# Changing a minibinder against a metallopeptidase family protein

The target is a metallopeptidase family protein from unclassified Chloroflexota.

Target sequence: MDMPLSRWFRGGAPTRRDRVVKALQQARDGDADGAIATIAERFSDALAELRGLPGAADAGWLRLAARLAYRAGDMPVAADFAQQALAGDEDAATWNLLGRIRVWLKNDDAVTAFRRAASLRPQDYGVPYRVSRDRFARLAEQALAGIPEAFQAQMSNTLIVVDDLPDIEAVREGEDPDLLGLYEGATVLEHGLPERIVLYQRNHENVVSDDRELAEEVRETMRHEVGHHFGMAEDELPY

Starting binder: MRTEEFPFEIEKLDIRVRIVEDGPFLLIVVQIRRRSTGHLGILRNSLNMDDPEFEENLEEFEETAERLIEAERR

The predicted pose of the binder on its target:
Amino acid sequence: MDMPLSRWFRGGAPTRRDRVVKALQQARDGDADGAIATIAERFSDALAELRGLPGAADAGWLRLAARLAYRAGDMPVAADFAQQALAGDEDAATWNLLGRIRVWLKNDDAVTAFRRAASLRPQDYGVPYRVSRDRFARLAEQALAGIPEAFQAQMSNTLIVVDDLPDIEAVREGEDPDLLGLYEGATVLEHGLPERIVLYQRNHENVVSDDRELAEEVRETMRHEVGHHFGMAEDELPY
Amino acid sequence: MRTEEFPFEIEKLDIRVRIVEDGPFLLIVVQIRRRSTGHLGILRNSLNMDDPEFEENLEEFEETAERLIEAERR
């Protein structure tokens, strides 16, 4: 969304620049999630604004810029900002973010970043638990089999899709790069293809530390996406 | 309970069909893996062989699988 010059000078609703300034203060105060929420209108536009501000080189600013670039799907830029932030002042959250960025970039150094985050803050971060596609597929099938029989009976030809990560173009249009699962109904798909439940394997692995946690995370994602198939809110699921 | 598995390859795809028979129920699982990316589709249904509509349901599953494989070949 463009911010017309007249809006800048009217003194009414906050301008995009005012929101960016507030977000920088929130990030400096350690509220990075609040900072993103303050400027989460169009992440690519917000990122361009941030690049143009004086004083953009301090660690708080670099951390915010890295998170915005990641949320916007600009993974090379996100990596660059995260690395600059870490060169100045290390923090576990930025190391963990860099690990996730490197997974998107297919960079083998992702595990090194995750290990640094876990070393700095072991109660908050762990090293991702990686499994084969075949193991993950079995967990997905087991999770579906655990859905109550009444719901399974209404899910005839069921399609489960497993990918590493969300589509980068969907992220650039606003989708969460950390998304665990997605339900896609018939109106989104080609004619003749069944509705599908999509699971993102790398995003599951990034938030668990062992096989039992992974199985539970997959089960919870499956539960949520089956709920979407039946048009149910999460608090309406009987299991 | 009896389990059979049939792997085969079509161009960029690795396909595995698993059939599990347990009493009157036939679980059919078709896995379609794109070799280059690891993208995996898992199509499944559990069909009751004693159901009067079993043959129709099996045919529908097979047609869905064929459409899915064709869509993945692109």

All structures and binding effects here are predicted by computation, not measured in a laboratory.

## Trial 1: S46K+A71V

With S46K+A71V, the predicted association with the target improves. Binder Ser46 has no steady contact, whereas Lys46 forms a salt bridge with target Glu149. (Every residue numbered above 100 is the target's; the others discussed are the binder's.) On the binder's helix, Val71 rests against Glu190 and Leu193, which the smaller alanine only grazes. Either change could be responsible, and both enter the baseline.

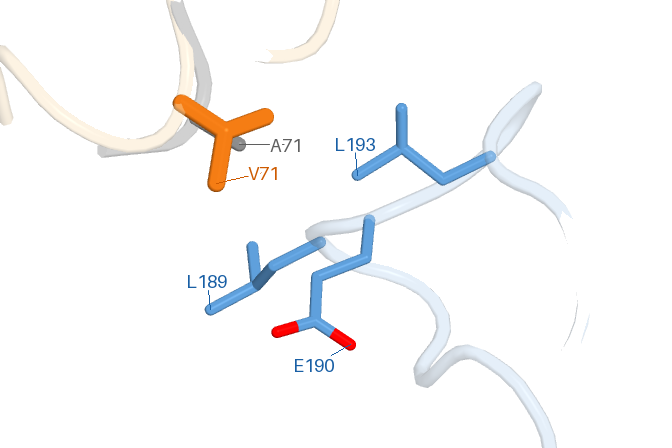
A71V beside target Glu190 and Leu193, with the old side chain gray, the new one orange and target residues blue. Throughout, dashed lines are the polar contacts of just the one model drawn; the description keeps to bonds found in a majority of the models.

## Trial 2: F25M+R44Y+E63D

For F25M+R44Y+E63D, the predicted outcome is essentially unchanged affinity. Positions 25 and 63 have no steady target contact before or after. On binder strand 4, Tyr44 loses arginine's hydrogen bond to Gln152 but keeps the Leu144 packing and the backbone hydrogen bond with Thr158, suggesting that the Gln152 bond is dispensable. The baseline stays.

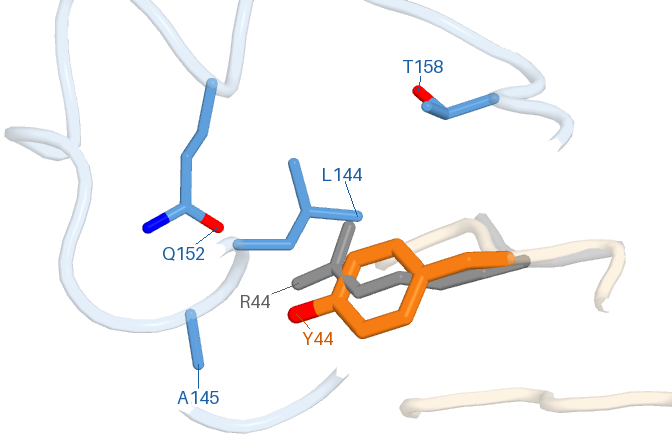
R44Y with target Leu144, Gln152 and Thr158.

## Trial 3: R44S+R67K+L68E

Introduced into the binder, R44S+R67K+L68E severely compromises predicted affinity. Ser44 hardly reaches Leu144 and loses the Thr158 backbone bond. On the helix, both Lys67 and Glu68 give up close packing against Leu193. Glu68 gains a salt bridge with Arg196, but placing a charge against nonpolar Leu159 is probably costly. None is kept.

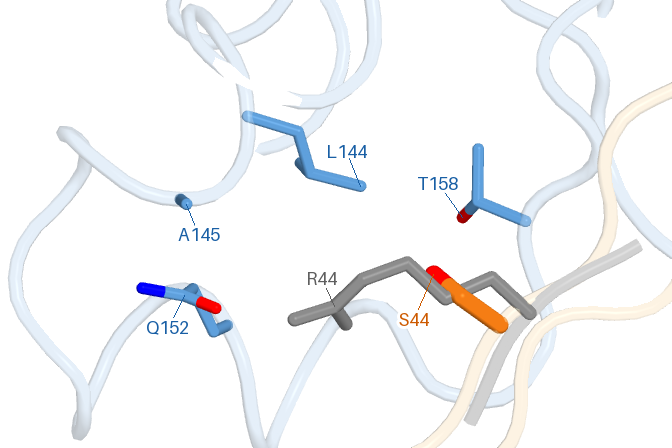
R44S near target Leu144, Gln152 and Thr158.

## Trial 4: I42E+R67N

I42E+R67N pushes modelled binding sharply downward. In strand 4, Ile42 nestles against Ala137, Glu141 and Ile160. Glu42 keeps the backbone bond with Ile160 but trades nonpolar packing for a negative charge beside Glu141, a likely source of repulsion. Asn67 also loosens the contact with Leu193. The baseline stands.

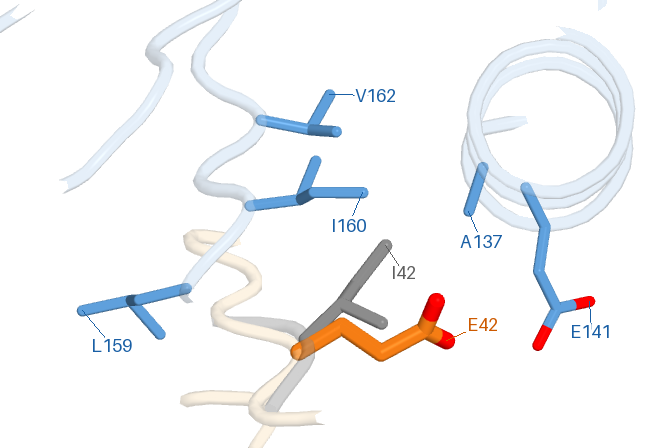
I42E among target Ala137, Glu141 and Ile160.

## Trial 5: L40I+F61Y

Should L40I+F61Y be adopted, the target is expected to be held more weakly. In strand 4, Ile40 keeps the Arg133 contact and the backbone bond with Val162, but its side chain packs against Ala137 instead of Val162. On the helix, Tyr61 meets Asn157 as phenylalanine does. Isoleucine's earlier branching may fit less well, though that change is not isolated. Both are dropped.

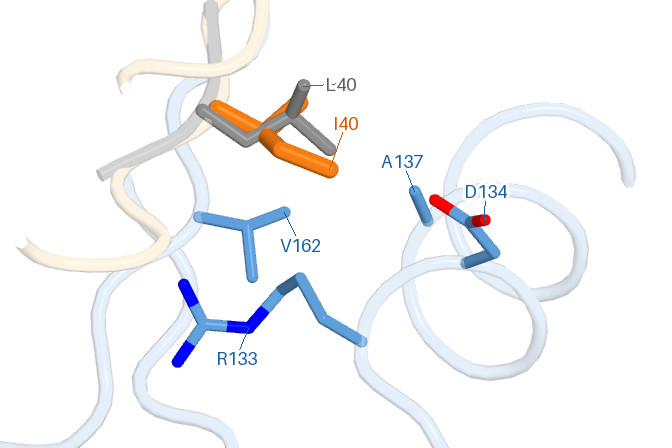
L40I with target Arg133, Ala137 and Val162.

## Trial 6: H39K+L40D+R44Q+T64V

If H39K+L40D+R44Q+T64V is applied, binding is predicted to fall steeply. Three hydrogen bonds disappear: His39 to Asp163, Arg44 to Gln152 and Thr64 to Asn157. Gln44 gains one to the Glu141 backbone. Asp40 loses the packing against Val162, plausibly because a short, charged side chain suits that nonpolar neighbour poorly. The baseline is unchanged.

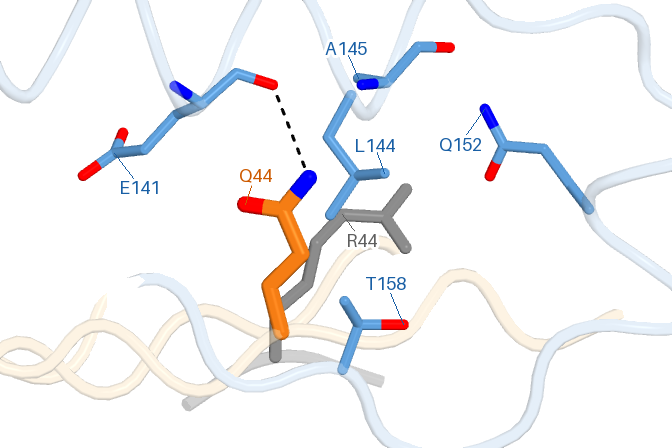
R44Q beside target Glu141, Leu144 and Gln152.

## Trial 7: L40I+I42V+E60I+R67L

With L40I+I42V+E60I+R67L, the computed association deteriorates greatly. Ile40 again shifts its packing from Val162 to Ala137. Val42, one carbon smaller than isoleucine, keeps only its backbone bond with Ile160. Position 60 still just brushes Asn157, and Leu67 keeps the Leu193 contact, so the two strand changes look the likelier causes. All four are discarded.

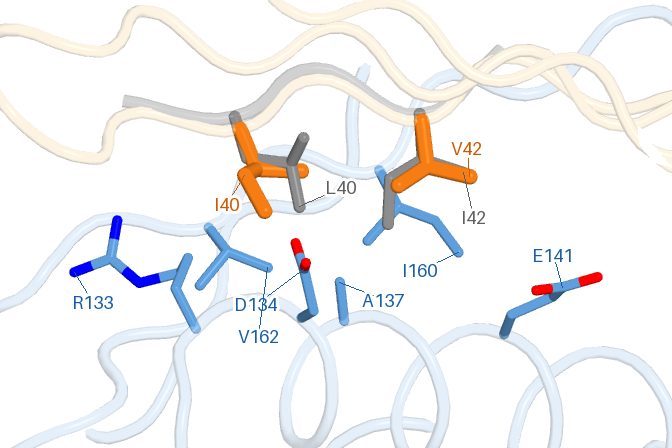
L40I+I42V with target Ala137, Ile160 and Val162.

## Trial 8: G38M+L40V

For G38M+L40V, the predicted outcome is a large loss of affinity. In strand 4, Met38 lies against Arg133 and Asp164 but forfeits glycine's backbone hydrogen bond to Arg133. The shorter Val40 no longer packs against Val162. Either loss may matter, and neither change is kept.

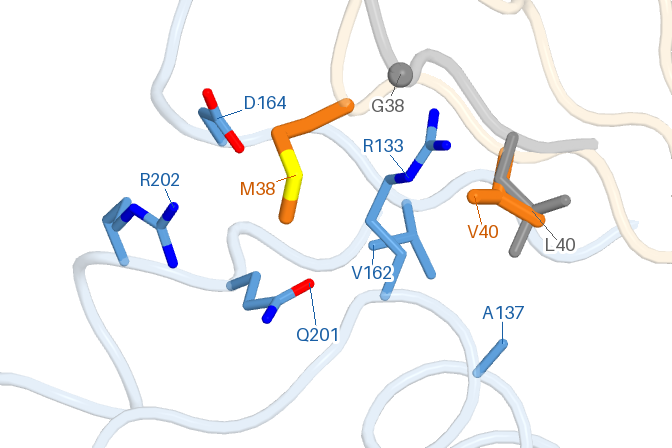
G38M+L40V near target Arg133, Val162 and Asp164.

## Trial 9: T64S+L68A

Introducing T64S+L68A leaves predicted affinity badly compromised. Both changes shrink helix side chains. Ser64 keeps the hydrogen bond to Asn157 but loses the Pro194 packing, while Ala68 cannot reproduce leucine's close fit against Leu159 and Leu193. The helix appears to need nonpolar bulk here. The baseline stays.

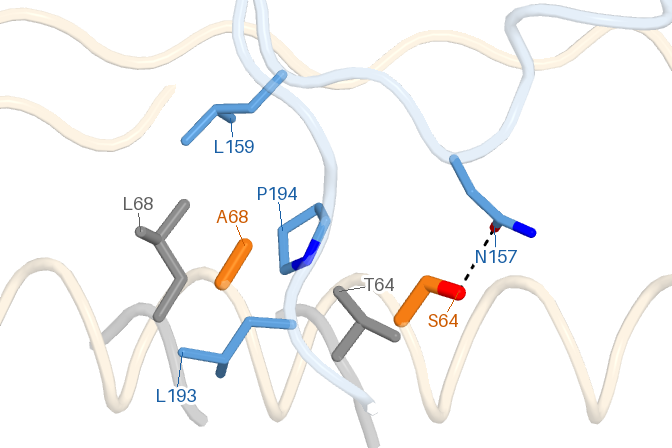
T64S+L68A facing target Asn157, Leu159, Leu193 and Pro194.

## Trial 10: Q31H+T64S+V71N

Q31H+T64S+V71N drives computed binding far downward. On strand 3, His31 preserves glutamine's hydrogen bond to Glu141. Ser64 again loses Pro194, Asn71 loses Glu190, and the unchanged Arg67 and Leu68 stop packing against Leu193. A less well seated helix is a plausible explanation. Nothing carries forward.

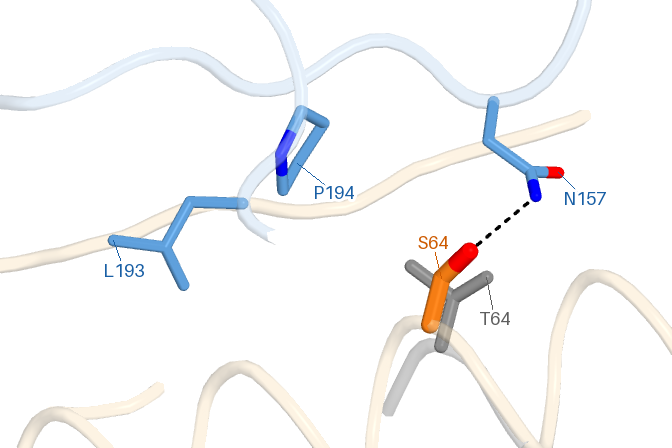
T64S with target Asn157, Leu193 and Pro194.

## Trial 11: I42F+N45L+R67Q

Should I42F+N45L+R67Q be adopted, the predicted hold on the target is much weaker. Phe42 contacts Ala140 in place of Ala137, and its ring may be too bulky for the site. Further along strand 4, Leu45 cannot make asparagine's hydrogen bond to Asn157. Gln67 only skims Leu193, and the salt bridge from Arg16 to Asp134 also disappears. The baseline stands.

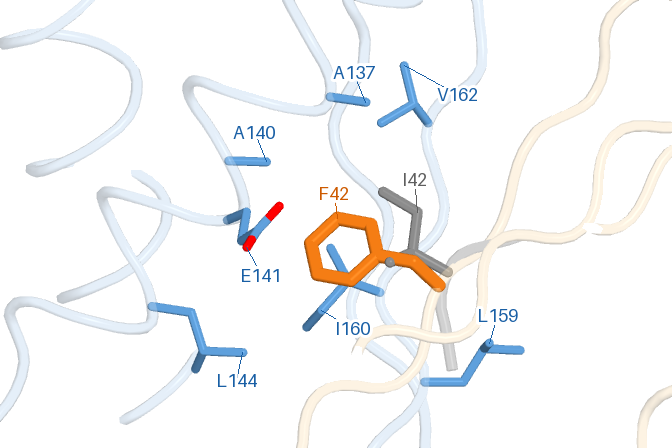
I42F among target Ala137, Ala140, Glu141 and Ile160.

## Trial 12: R16Y+R44K+N45E+V71A

If R16Y+R44K+N45E+V71A is applied, modelled binding drops sharply. On strand 2, uncharged Tyr16 loses the Asp134 salt bridge. Lys44 and Glu45 make only glancing contacts, without the hydrogen bonds to Gln152, Thr158 and Asn157, so positive charge alone seems insufficient at position 44. Ala71 gives up Glu190. None is kept.

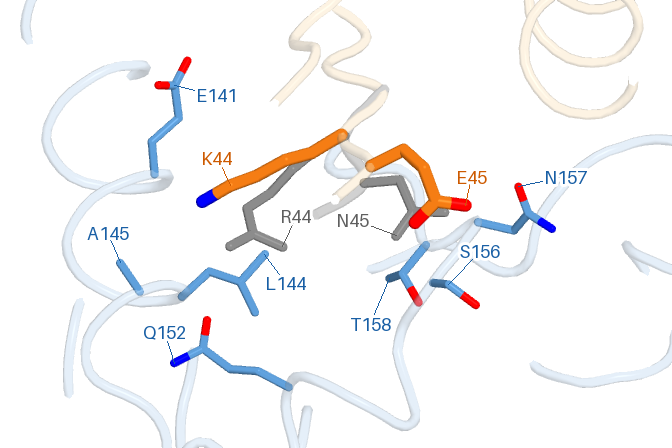
R44K+N45E near target Leu144, Gln152, Asn157 and Thr158.

## Trial 13: L43V+R67P

With L43V+R67P, the predicted association deteriorates severely. In the baseline, Leu43 rests on Leu159 and Arg67 on Leu193. The variant cannot be placed reliably on the target, so its contacts offer no explanation. Proline lacks a backbone amide hydrogen and may disrupt the helix. Both changes are dropped.

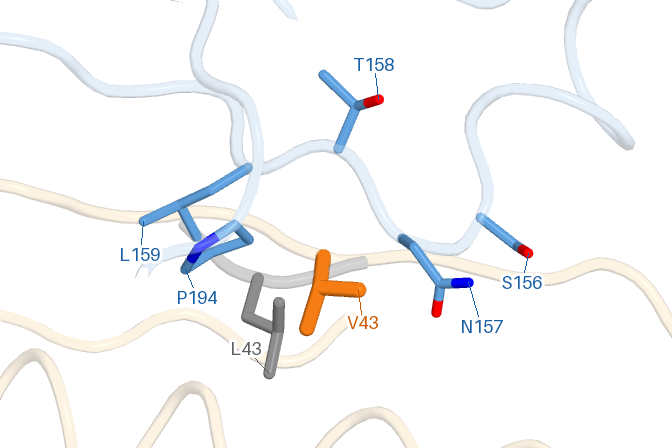
L43V beside target Asn157 and Leu159.

## Trial 14: D14N+Q31H+G41L+R44Y

For D14N+Q31H+G41L+R44Y, the predicted outcome is a gain of affinity. In strand 4, Leu41 packs against Leu159, which glycine scarcely reaches, although Leu43 loses its own contact there. His31 keeps the Glu141 hydrogen bond, Tyr44 keeps Leu144 and Thr158 while releasing Gln152, and position 14 has no steady contact either way. Since Q31H and R44Y appear earlier in sets without a gain, the new leucine pairing is the likeliest contributor, but it is never tested alone. All four join the baseline.

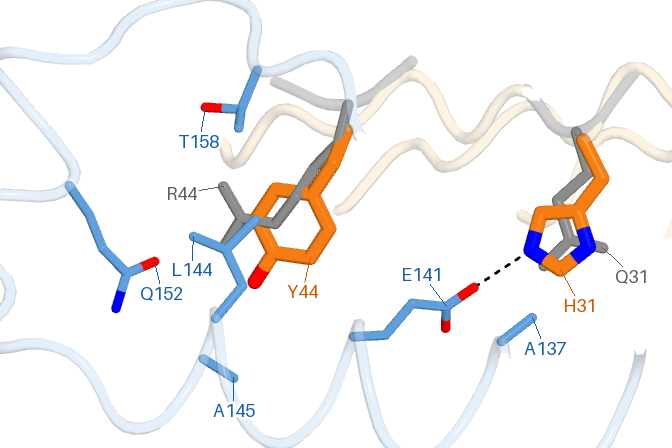
Q31H+R44Y with target Glu141, Leu144 and Thr158.

## Trial 15: P7E+F61T+T64I

Introduced into this baseline, P7E+F61T+T64I improves predicted affinity. Thr61 replaces phenylalanine's packing against Asn157 with a hydrogen bond, while Ile64 keeps Pro194 and adds packing against Asn157. Binder Asn45 also gains a bond to that residue's backbone. Position 7 remains without a steady contact. Together, the helix changes may better match polar Asn157 and nonpolar Pro194. All three carry forward.

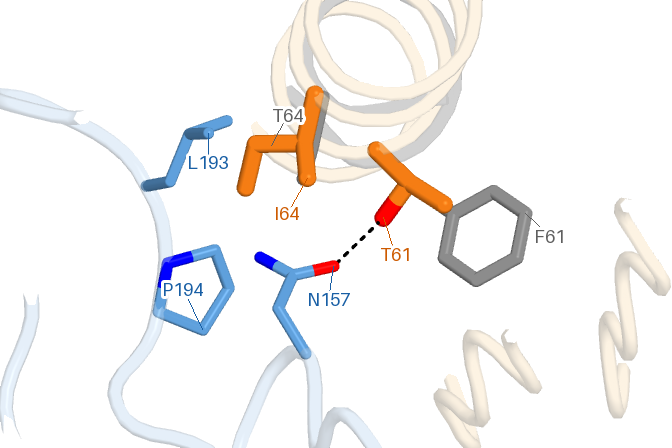
F61T+T64I facing target Asn157, Leu193 and Pro194.

## Trial 16: H39A+I42L+R67E

H39A+I42L+R67E pushes predicted binding steeply downward. Ala39 loses both packing and hydrogen bonding with Asp163. Glu67 rests against His191 but loses arginine's bond to its backbone, along with the Leu193 contact. Leu42 keeps isoleucine's partners, so the contacts point toward positions 39 and 67, without clearing 42. The baseline stays.

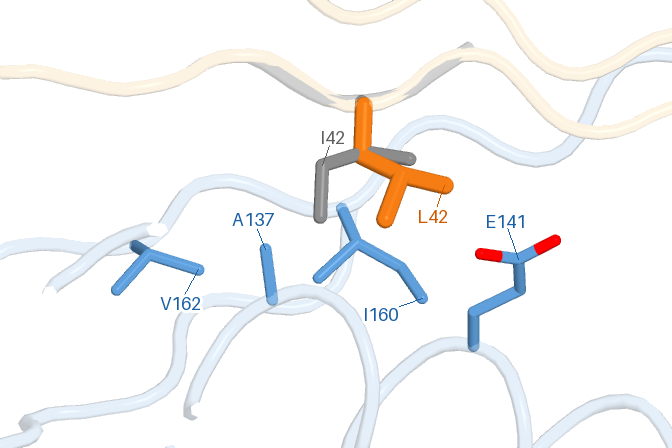
I42L among target Ala137, Glu141 and Ile160.

## The final design

The best design is that of trial 15, carrying P7E+D14N+Q31H+G41L+R44Y+S46K+F61T+T64I+A71V. It is predicted to bind far better than the starting binder, and its interface is modelled with confidence.

Final sequence: MRTEEFEFEIEKLNIRVRIVEDGPFLLIVVHIRRRSTGHLLILYNKLNMDDPEFEENLEETEEIAERLIEVERR

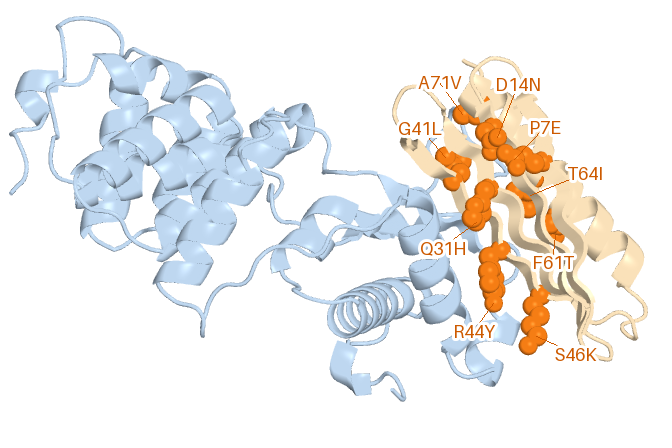
The final complex, with the target pale blue, the binder pale orange and side chains that differ from the start as orange spheres.

## What this target wants

The predictions favor a binder strand paired with the target's, through backbone hydrogen bonds from positions 40, 42 and 44 to Val162, Ile160 and Thr158. Along it they favor nonpolar Leu40, Leu41 and Ile42, with tyrosine or arginine at 44 to cover Leu144. Gly38, His39 and Asn45 add hydrogen bonds at the ends.

On one flank, Arg16 and Arg33 pair with acidic Asp134, while Arg18 and His31 engage Glu141. On the other, the favored helix offers polar Thr61 to Asn157, nonpolar Ile64 and Leu68 to the patch of Leu159, Leu193 and Pro194, and long Arg67 to His191 and Leu193. The early contacts of Lys46 and Val71 are not evident in the final interface.

The predictions disfavor acidic residues at 40, 42 and 68, isoleucine or valine at 40, smaller side chains at 42, 64 and 68, and replacing His39, Asn45 or Arg67. Because every trial combines changes, these preferences for individual positions remain inferences.